# Tuning a nanobody against DNA polymerase III subunit delta

The starting design is a 115-residue nanobody that sits against a largely helical surface of DNA polymerase III subunit delta from Paracoccaceae. The target sequence may represent just one domain of that protein.

Target: MTLSHPGLATLRRPGLLMQAARHGLAHYRRARLLPRLLGGETRPERALPRLIEAEARLEETRLRGDAAYSIPAHVEMLVALLAEARLAAGRPVG

Starting design: EVQLVESGGGLVQTGDSLRLSCAASGSDISGYYMAWFRQAPGKQRELVARVNGDGSTNYADFAKVRFTISRDTAKQTVYLQMSSLRPEDTAVYYCAVVTDYDMYWGQGTQVTVSS

In silico complex, binder last:
Amino acid sequence: MTLSHPGLATLRRPGLLMQAARHGLAHYRRARLLPRLLGGETRPERALPRLIEAEARLEETRLRGDAAYSIPAHVEMLVALLAEARLAAGRPVG
Amino acid sequence: EVQLVESGGGLVQTGDSLRLSCAASGSDISGYYMAWFRQAPGKQRELVARVNGDGSTNYADFAKVRFTISRDTAKQTVYLQMSSLRPEDTAVYYCAVVTDYDMYWGQGTQVTVSS
């Protein structure tokens, strides 16, 4: 049985997880959160792809049942991901 | 709701070209971030190319010369034209759309490049 389940990693996230992330958009503080999530990288053109990559890794740990998996950490990652996508499109966050 | 279906993958030889398609249905995806990612066995998913919400494009360094992303809004389809394929391009290729409130992935299409 393999380490990775690409098809599972591409499935929709749980609705409650996404609802929590959408709620958190109004409180997104880019200068506080983004450097912590990305190890210092905050340039808009680089942030979103890295967030998507990092979120995919979190989703894999969720599916695997990894003891280190954290729902709050996953929500924070999704908040940043959705917020940065809106900012890159010139749309307001929150 | 958005549903994404990738197609166009397959087994090819070094130097060949392939065009991948990502067809979106359910909602209009114009104006949203869309991207191709790839994942080789045992490796992390990595960006290949993207079309930003404003229509501008960006590429990973390995893709800048050999790959082209494009979007056909009438067909709600994003393409990845891959040229001069190499064995290290072997991976499952996924498309993603990030809307204002959600993120969607396709199921992936396998690209295998033999030497």
């Amino acid at each position: 049985m393999t380490l990775s389940h690409p098809g599972l990693a591409t499935l929709r996230r749980p609705g409650l997880l996404m609802q929590a992330a959408r709620h958190g958009l109004a409180h997104y503080r880019r200068a506080r959160l983004l450097p912590r999530l990305l190890g210092g990288e905050t340039r808009p053109e680089r942030a979103l792809p890295r967030l998507i990559e990092a979120e995919a890794r979190l989703e894999e740990t969720r599916l695997r049942g990894d003891a280190a998996y954290s729902i709050p950490a996953h929500v924070e990652m999704l908040v940043a991901l959705l917020a940065e996508a809106r900012l890159a499109a010139g749309r307001p966050v929150g | 709701e958005v549903q994404l279906v990738e197609s166009g993958g397959g087994l090819v030889q070094t130097g060949d070209s392939l065009r991948l398609s990502c067809a979106a249905s359910g909602s209009d995806i114009s104006g949203y971030y869309m991207a191709w990612f790839r994942q080789a066995p045992g490796k992390q998913r990595e960006l290949v190319a993207r079309v930003n919400g404003d229509g501008s494009t960006n590429y990973a360094d390995f893709a800048k010369v050999r790959f082209t992303i494009s979007r056909d809004t009438a067909k709600q389809t994003v393409y990845l034209q891959m040229s001069s394929l190499r064995p290290e391009d072997t991976a499952v290729y996924y498309c993603a759309v990030v809307t204002d409130y959600d993120m969607y992935w396709g199921q992936g299409t396998q690209v295998t490049v033999s030497s």

All structures and binding effects described here are computed, with nothing measured. Numbering runs sequentially along each chain and follows no antibody scheme, and mutations always refer to the binder.

The binder's CDR3 loop meets the target's R12, R22, R86 and R91, along with a nonpolar patch at L81 and A85. CDR1 lies against the target's R91, L48 and I52, while CDR2 reaches its E45 and P49. The framework takes part too, with the binder's F37, L47 and W105 covering the target helix around P49, I52 and E53. This design is the first running best.

## 1. M103L

Q: The binder's M103, in CDR3, rests against the target's E55 and L81. Is M103L predicted to raise binding?

A: It isn't; predicted binding is flat, and methionine stays. Leucine only grazes the target's R13, M18, E55, L81 and L82, while the binder's Q39 gains a hydrogen bond to the target's E60. A similarly sized nonpolar side chain seems an adequate substitute.

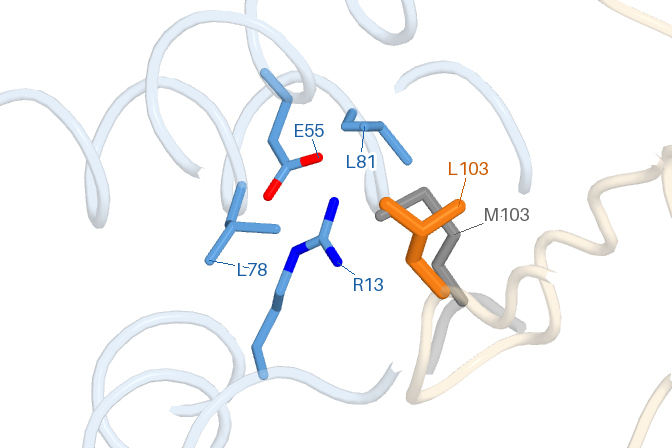
M103L is shown with the old side chain in gray, the new one in orange, and the target's R13, E55, L78 and L81 in blue. The close-ups each come from a single predicted structure, whose polar contacts are dashed; the text goes by what most predictions agree on, which may be fewer bonds.

## 2. D100Y

Q: In CDR3, D100 forms a salt bridge with the target's R91 and meets its R86 through packing and a backbone hydrogen bond. Does D100Y weaken the modelled interaction?

A: Yes, it weakens the modelled interaction greatly and is dropped. The variant cannot be placed reliably on the target, so its contacts are unknown. Trading a negative charge for a bulky ring beside two arginines is a plausible cause.

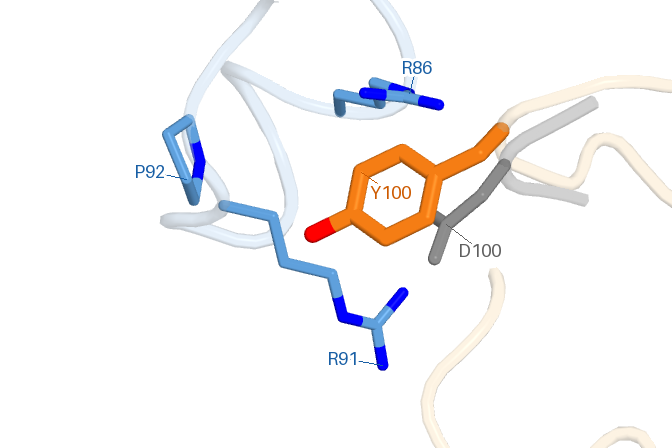
D100Y is overlaid on the earlier design's pose, beside the target's R86, R91 and P92.

## 3. Y104E

Q: Y104, in CDR3, leans on the target's R12. Does the Y104E variant outperform the running best at predicted binding?

A: No, it is predicted to underperform. Glutamate finds no lasting partner, although the binder's V98 gains contact with the target's I52. The ring probably gives the arginine a broad surface to lie on, which an opposite charge does not automatically replace.

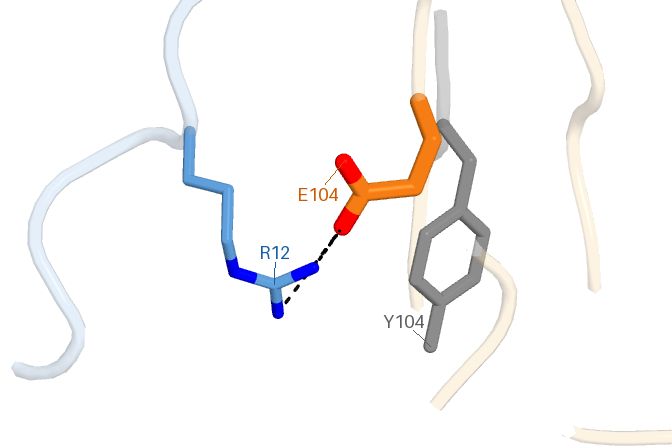
Y104E is shown beside the target's R12.

## 4. Y33L

Q: Y33, in CDR1, covers the target's L48 and I52. Is the Y33L variant predicted to bind better than, worse than, or the same as the running best?

A: Far worse, by prediction. Leucine still meets the target's L48 but loses I52. Being nonpolar is apparently not enough here, and the ring's reach may be needed to span both residues.

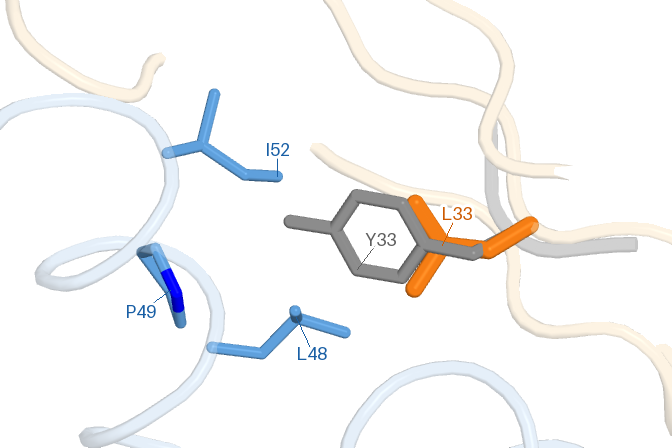
Y33L appears with the target's L48, P49 and I52.

## 5. M103D

Q: The binder's M103 still lies against the target's E55 and L81. Is the binder expected to bind better with M103D?

A: No, it is expected to bind much worse, and no dependable bound arrangement emerges. Aspartate would remove nonpolar surface and put a negative charge near the target's E55, and either could hurt.

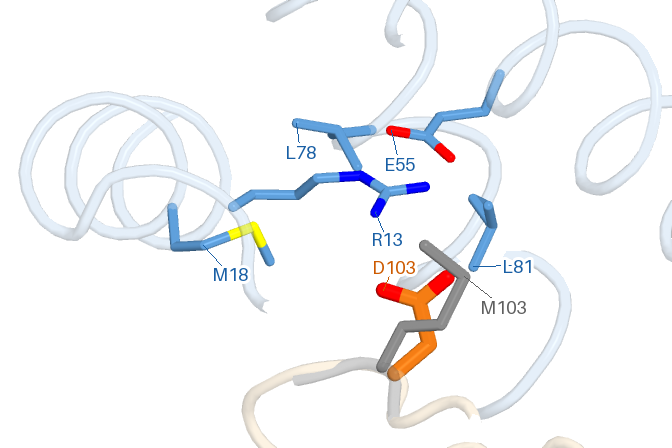
M103D is overlaid on the earlier design's pose, among the target's R13, M18, E55, L78 and L81.

## 6. Y101D

Q: Y101, in CDR3, rests on the target's R22 and makes a backbone hydrogen bond to it. Does Y101D raise predicted binding?

A: It does, and Y101D joins the running best. Aspartate keeps both interactions with the target's R22 and adds a salt bridge to its R86. Another negative charge likely suits this arginine-rich area.

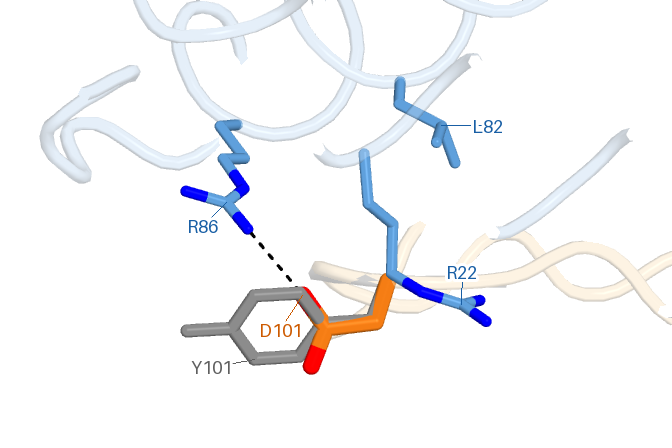
Y101D is shown with the target's R22, L82 and R86.

## 7. D102W

Q: D102, in CDR3, forms salt bridges with the target's R12 and R22. Does D102W weaken the computed interaction?

A: Yes, the computed interaction weakens sharply, so aspartate stays. The variant's placement is too uncertain to describe its contacts. Tryptophan cannot form salt bridges, and its bulk may also be hard to accommodate.

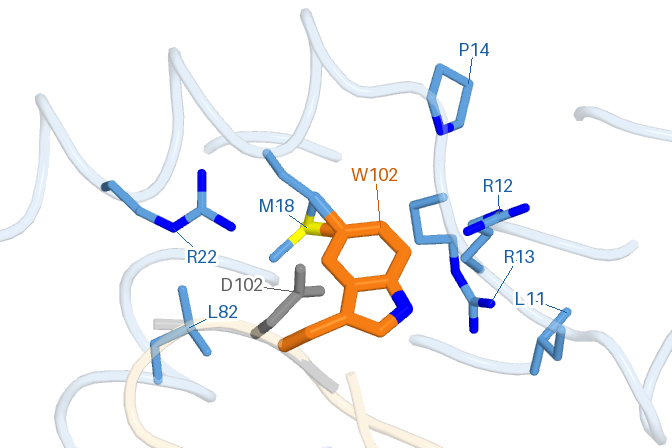
D102W appears among target residues including R12, M18, R22 and L82.

## 8. R50M

Q: R50, in CDR2, hydrogen-bonds to the backbone of the target's E45 and touches its P49. Is the R50M variant predicted to outperform the running best at binding?

A: Yes, it outperforms in the prediction, and the running best becomes Y101D/R50M. Methionine gives up the hydrogen bond and stays against the target's P49. The contacts alone do not explain the gain, though a neutral side chain may be easier to bury against proline than a charged one.

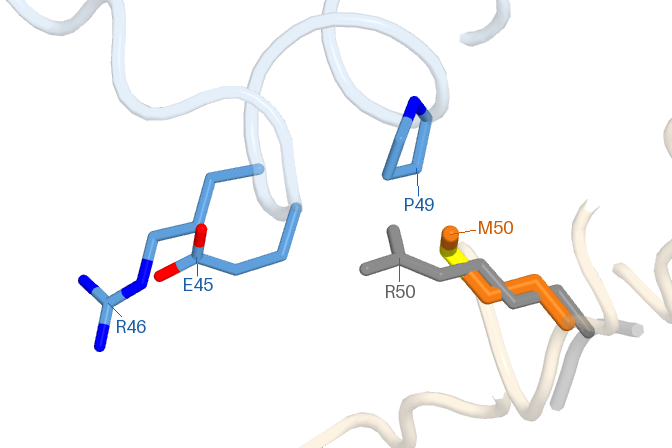
R50M is shown near the target's E45, R46 and P49.

## 9. M103L

Q: In Y101D/R50M, the binder's M103 sits against the target's R13 and L81. Is predicted binding better, worse, or the same with M103L in this setting?

A: The same, and the mutation is left out. Leucine brushes the target's L11, R13, M18, E55 and L81. As before, its similar size and nonpolar character probably let it stand in for methionine.

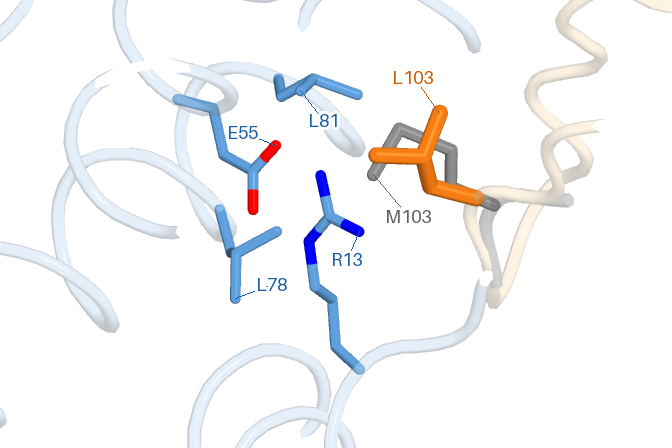
M103L appears with the target's R13, E55, L78 and L81.

## 10. G31Q

Q: G31, in CDR1, makes a backbone hydrogen bond to the target's R91. Is the binder predicted to bind better with G31Q?

A: No, about the same, so glycine stays. Glutamine loses that bond and only skims the target's A89 and R91. Elsewhere, the binder's Y94 and W105 gain contact with the target's T10, and W105 hydrogen-bonds to the backbone of the target's A9. These changes may offset one another.

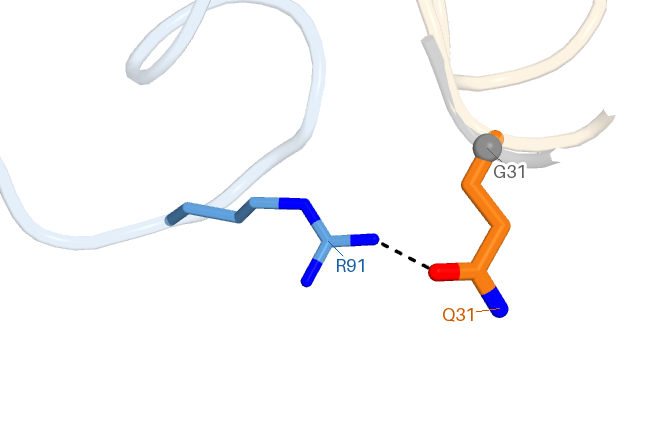
G31Q is shown beside the target's R91.

## 11. D54L

Q: D54, in CDR2, has only faint contact with the target's A88 and A89. Can you say whether D54L raises predicted binding?

A: It doesn't; predicted binding is flat, and the mutation is not kept. Leucine settles on the target's A89 and the binder's W105 picks up the target's T10, but the binder's M50 leaves the target's P49. The variant seems to exchange one modest contact for others.

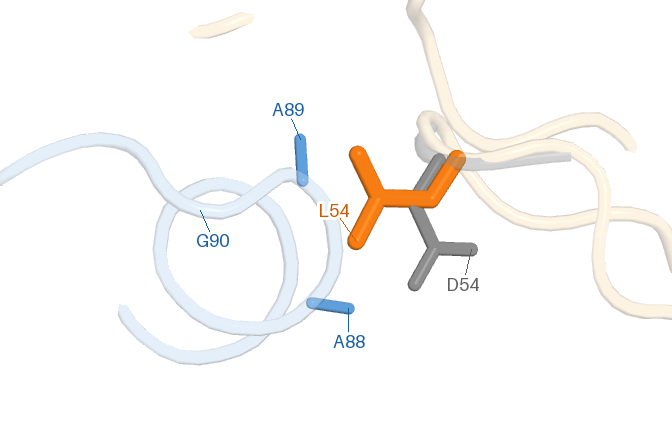
D54L appears next to the target's A88, A89 and G90.

## 12. N58W

Q: N58, in CDR2, just reaches the target's E45. Does N58W weaken the modelled interaction between binder and target?

A: Yes, the modelled interaction weakens, and asparagine stays. Tryptophan does lie against the target's R46, so the contacts leave the loss unexplained. A large ring may simply fit awkwardly at this edge of the interface.

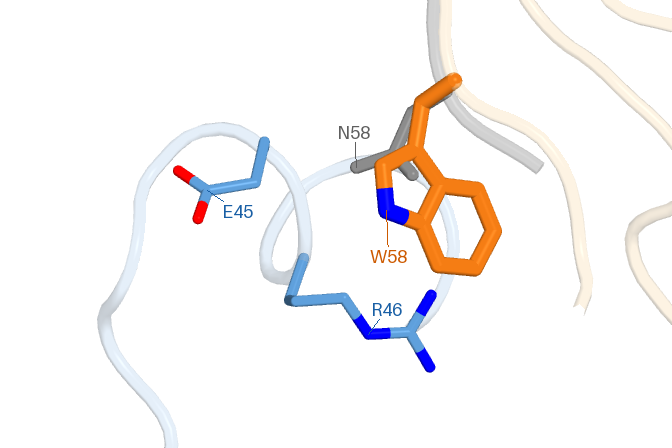
N58W is shown with the target's E45 and R46.

## 13. Y32N

Q: Y32, in CDR1, lies against the target's R91. Does the Y32N variant outperform the running best at predicted binding?

A: No, they are predicted to perform alike, and tyrosine is retained. Asparagine keeps only a glancing contact with the target's R91. This suggests that the ring contributes little, unlike that of the binder's neighbouring Y33.

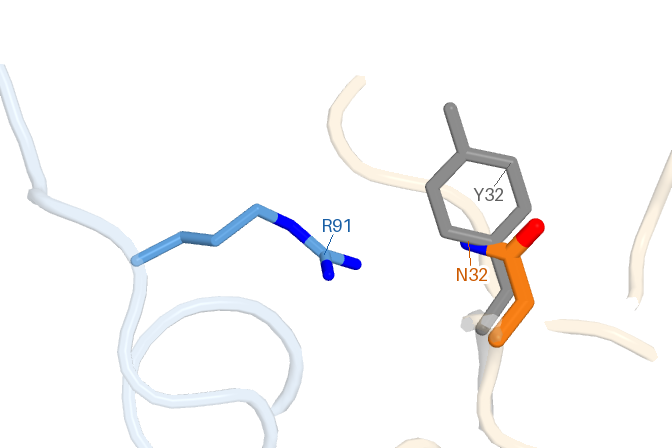
Y32N appears beside the target's R91.

## 14. D102F

Q: The binder's D102 now touches the target's M18 as well as pairing with its R12 and R22. Is the D102F variant better, worse, or the same as the running best for predicted binding?

A: Much worse. Phenylalanine rests on the target's R22 but forms neither salt bridge. The target's R91 also loses its hydrogen bond with the binder's G31 and its packing with the binder's D100, so removing the charge may unsettle other parts of the interface.

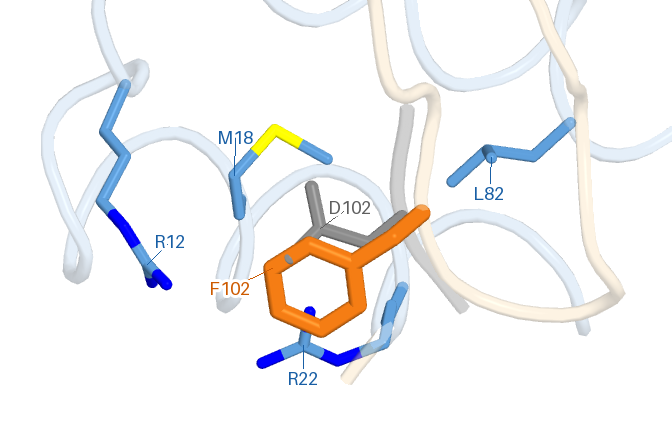
D102F is shown among the target's R12, M18, R22 and L82.

## 15. G31T

Q: The binder's G31 holds the target's R91 through a backbone hydrogen bond. Is the binder expected to bind better with G31T?

A: No, about the same, and the running best is unchanged. Threonine preserves the hydrogen bond. Because that bond uses the main chain, the added side chain probably matters little.

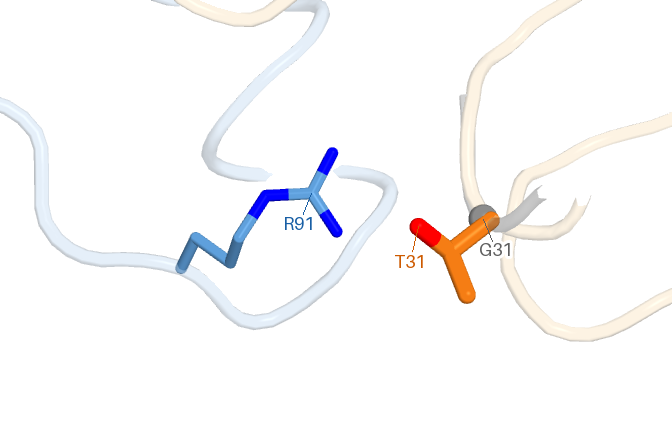
G31T appears with the target's R91.

## 16. D102V

Q: The binder's D102 bridges the target's R12 and R22 and contacts its M18. Does D102V raise computed binding?

A: It doesn't; it lowers computed binding steeply. Valine merely grazes the target's L82, and the binder's D100 loses its packing against the target's R91. Since a small side chain fares badly just as the large rings do, the missing negative charge is the likeliest common cause.

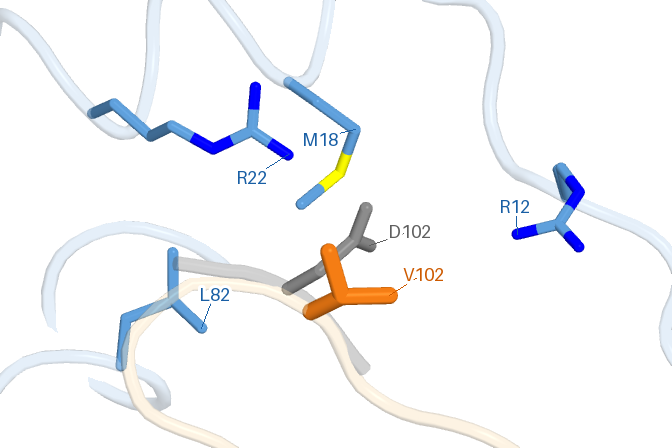
D102V is shown with the target's R12, M18, R22 and L82.

## 17. G31K

Q: G31K puts a positive charge where the binder's backbone hydrogen-bonds to the target's R91. Does it weaken the predicted interaction?

A: No, the predicted interaction is essentially unaffected, and glycine stays. The backbone bond survives, and the binder's M50 gains contact with the target's E45. Lysine's flexible side chain can presumably keep its charge away from the arginine.

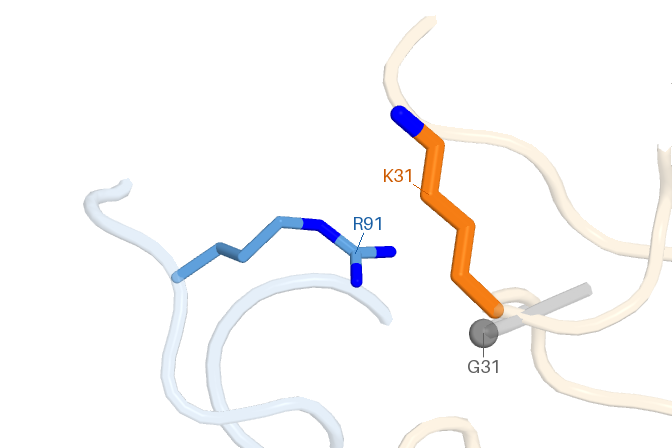
G31K appears next to the target's R91.

## 18. M103S

Q: The binder's M103 nestles against the target's R13 and L81. Is the M103S variant expected to outperform the running best at binding?

A: No, it is expected to underperform by a wide margin, and its position on the target is unresolved. Serine is uncharged, so repulsion cannot account for every loss here. With leucine tolerated and both serine and aspartate costly, the position appears to need nonpolar bulk.

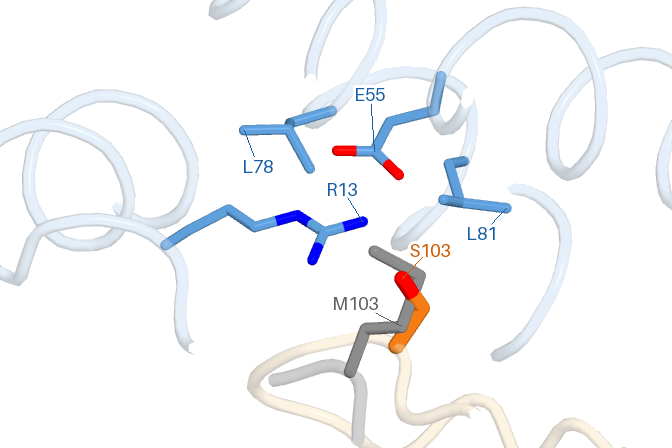
M103S is shown with the target's R13, E55, L78 and L81.

## 19. G53P

Q: G53, in CDR2, lightly brushes the target's A89. Can you tell me whether G53P makes predicted binding better, worse, or the same?

A: The same, so it is not carried forward. Proline fits against the target's A88 and A89. As with D54L, extra contact with these small residues seems to bring little net benefit.

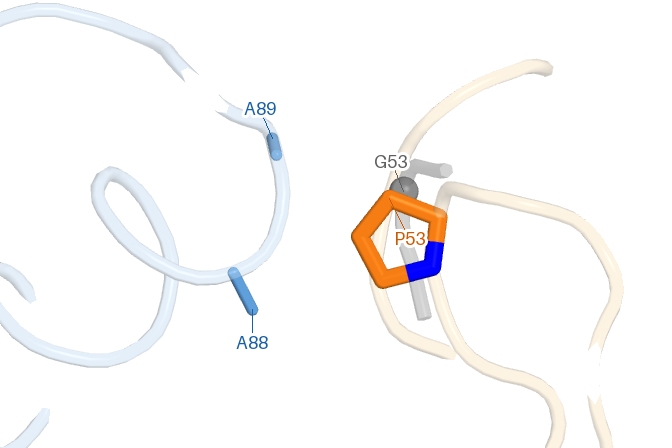
G53P appears beside the target's A88 and A89.

## What the target wants from a binder

The best design overall is Y101D/R50M. It is predicted to bind far better than the starting design, and its interface is modelled with confidence.

Final design: EVQLVESGGGLVQTGDSLRLSCAASGSDISGYYMAWFRQAPGKQRELVAMVNGDGSTNYADFAKVRFTISRDTAKQTVYLQMSSLRPEDTAVYYCAVVTDDDMYWGQGTQVTVSS

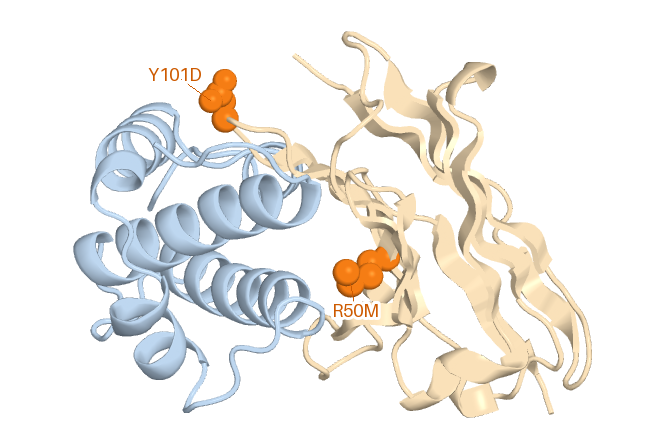
The whole final complex is shown with the target in pale blue, the binder in pale orange, and the side chains changed by Y101D/R50M as orange spheres.

The predictions favor an acidic CDR3 facing the target's arginines. The binder's D102 pairs with the target's R12 and R22, and the binder's D100 with the target's R91. Every replacement tried at either position brings a large predicted loss. Aspartate is also preferred to tyrosine at binder position 101, although its salt bridge to the target's R86 is absent from the final model, so the benefit may come from a broader match of charges.

They also favor well-sized nonpolar and aromatic side chains on the binder: methionine or leucine at 103 near the target's L81, tyrosine at 33 across the target's L48 and I52, and tyrosine at 104 against the target's R12. At binder position 50, methionine is preferred to arginine beside the target's P49. The binder's E1, F37, Q44, L47, V98 and W105 also contact the target, but no variant tests them.

Binder positions 31, 32, 53 and 54 accept the mutations tried without a clear predicted gain. The changes to avoid, according to the predictions, are removing the charge at 100 or 102, putting a small polar residue at 103, and introducing leucine at 33, glutamate at 104 or tryptophan at 58.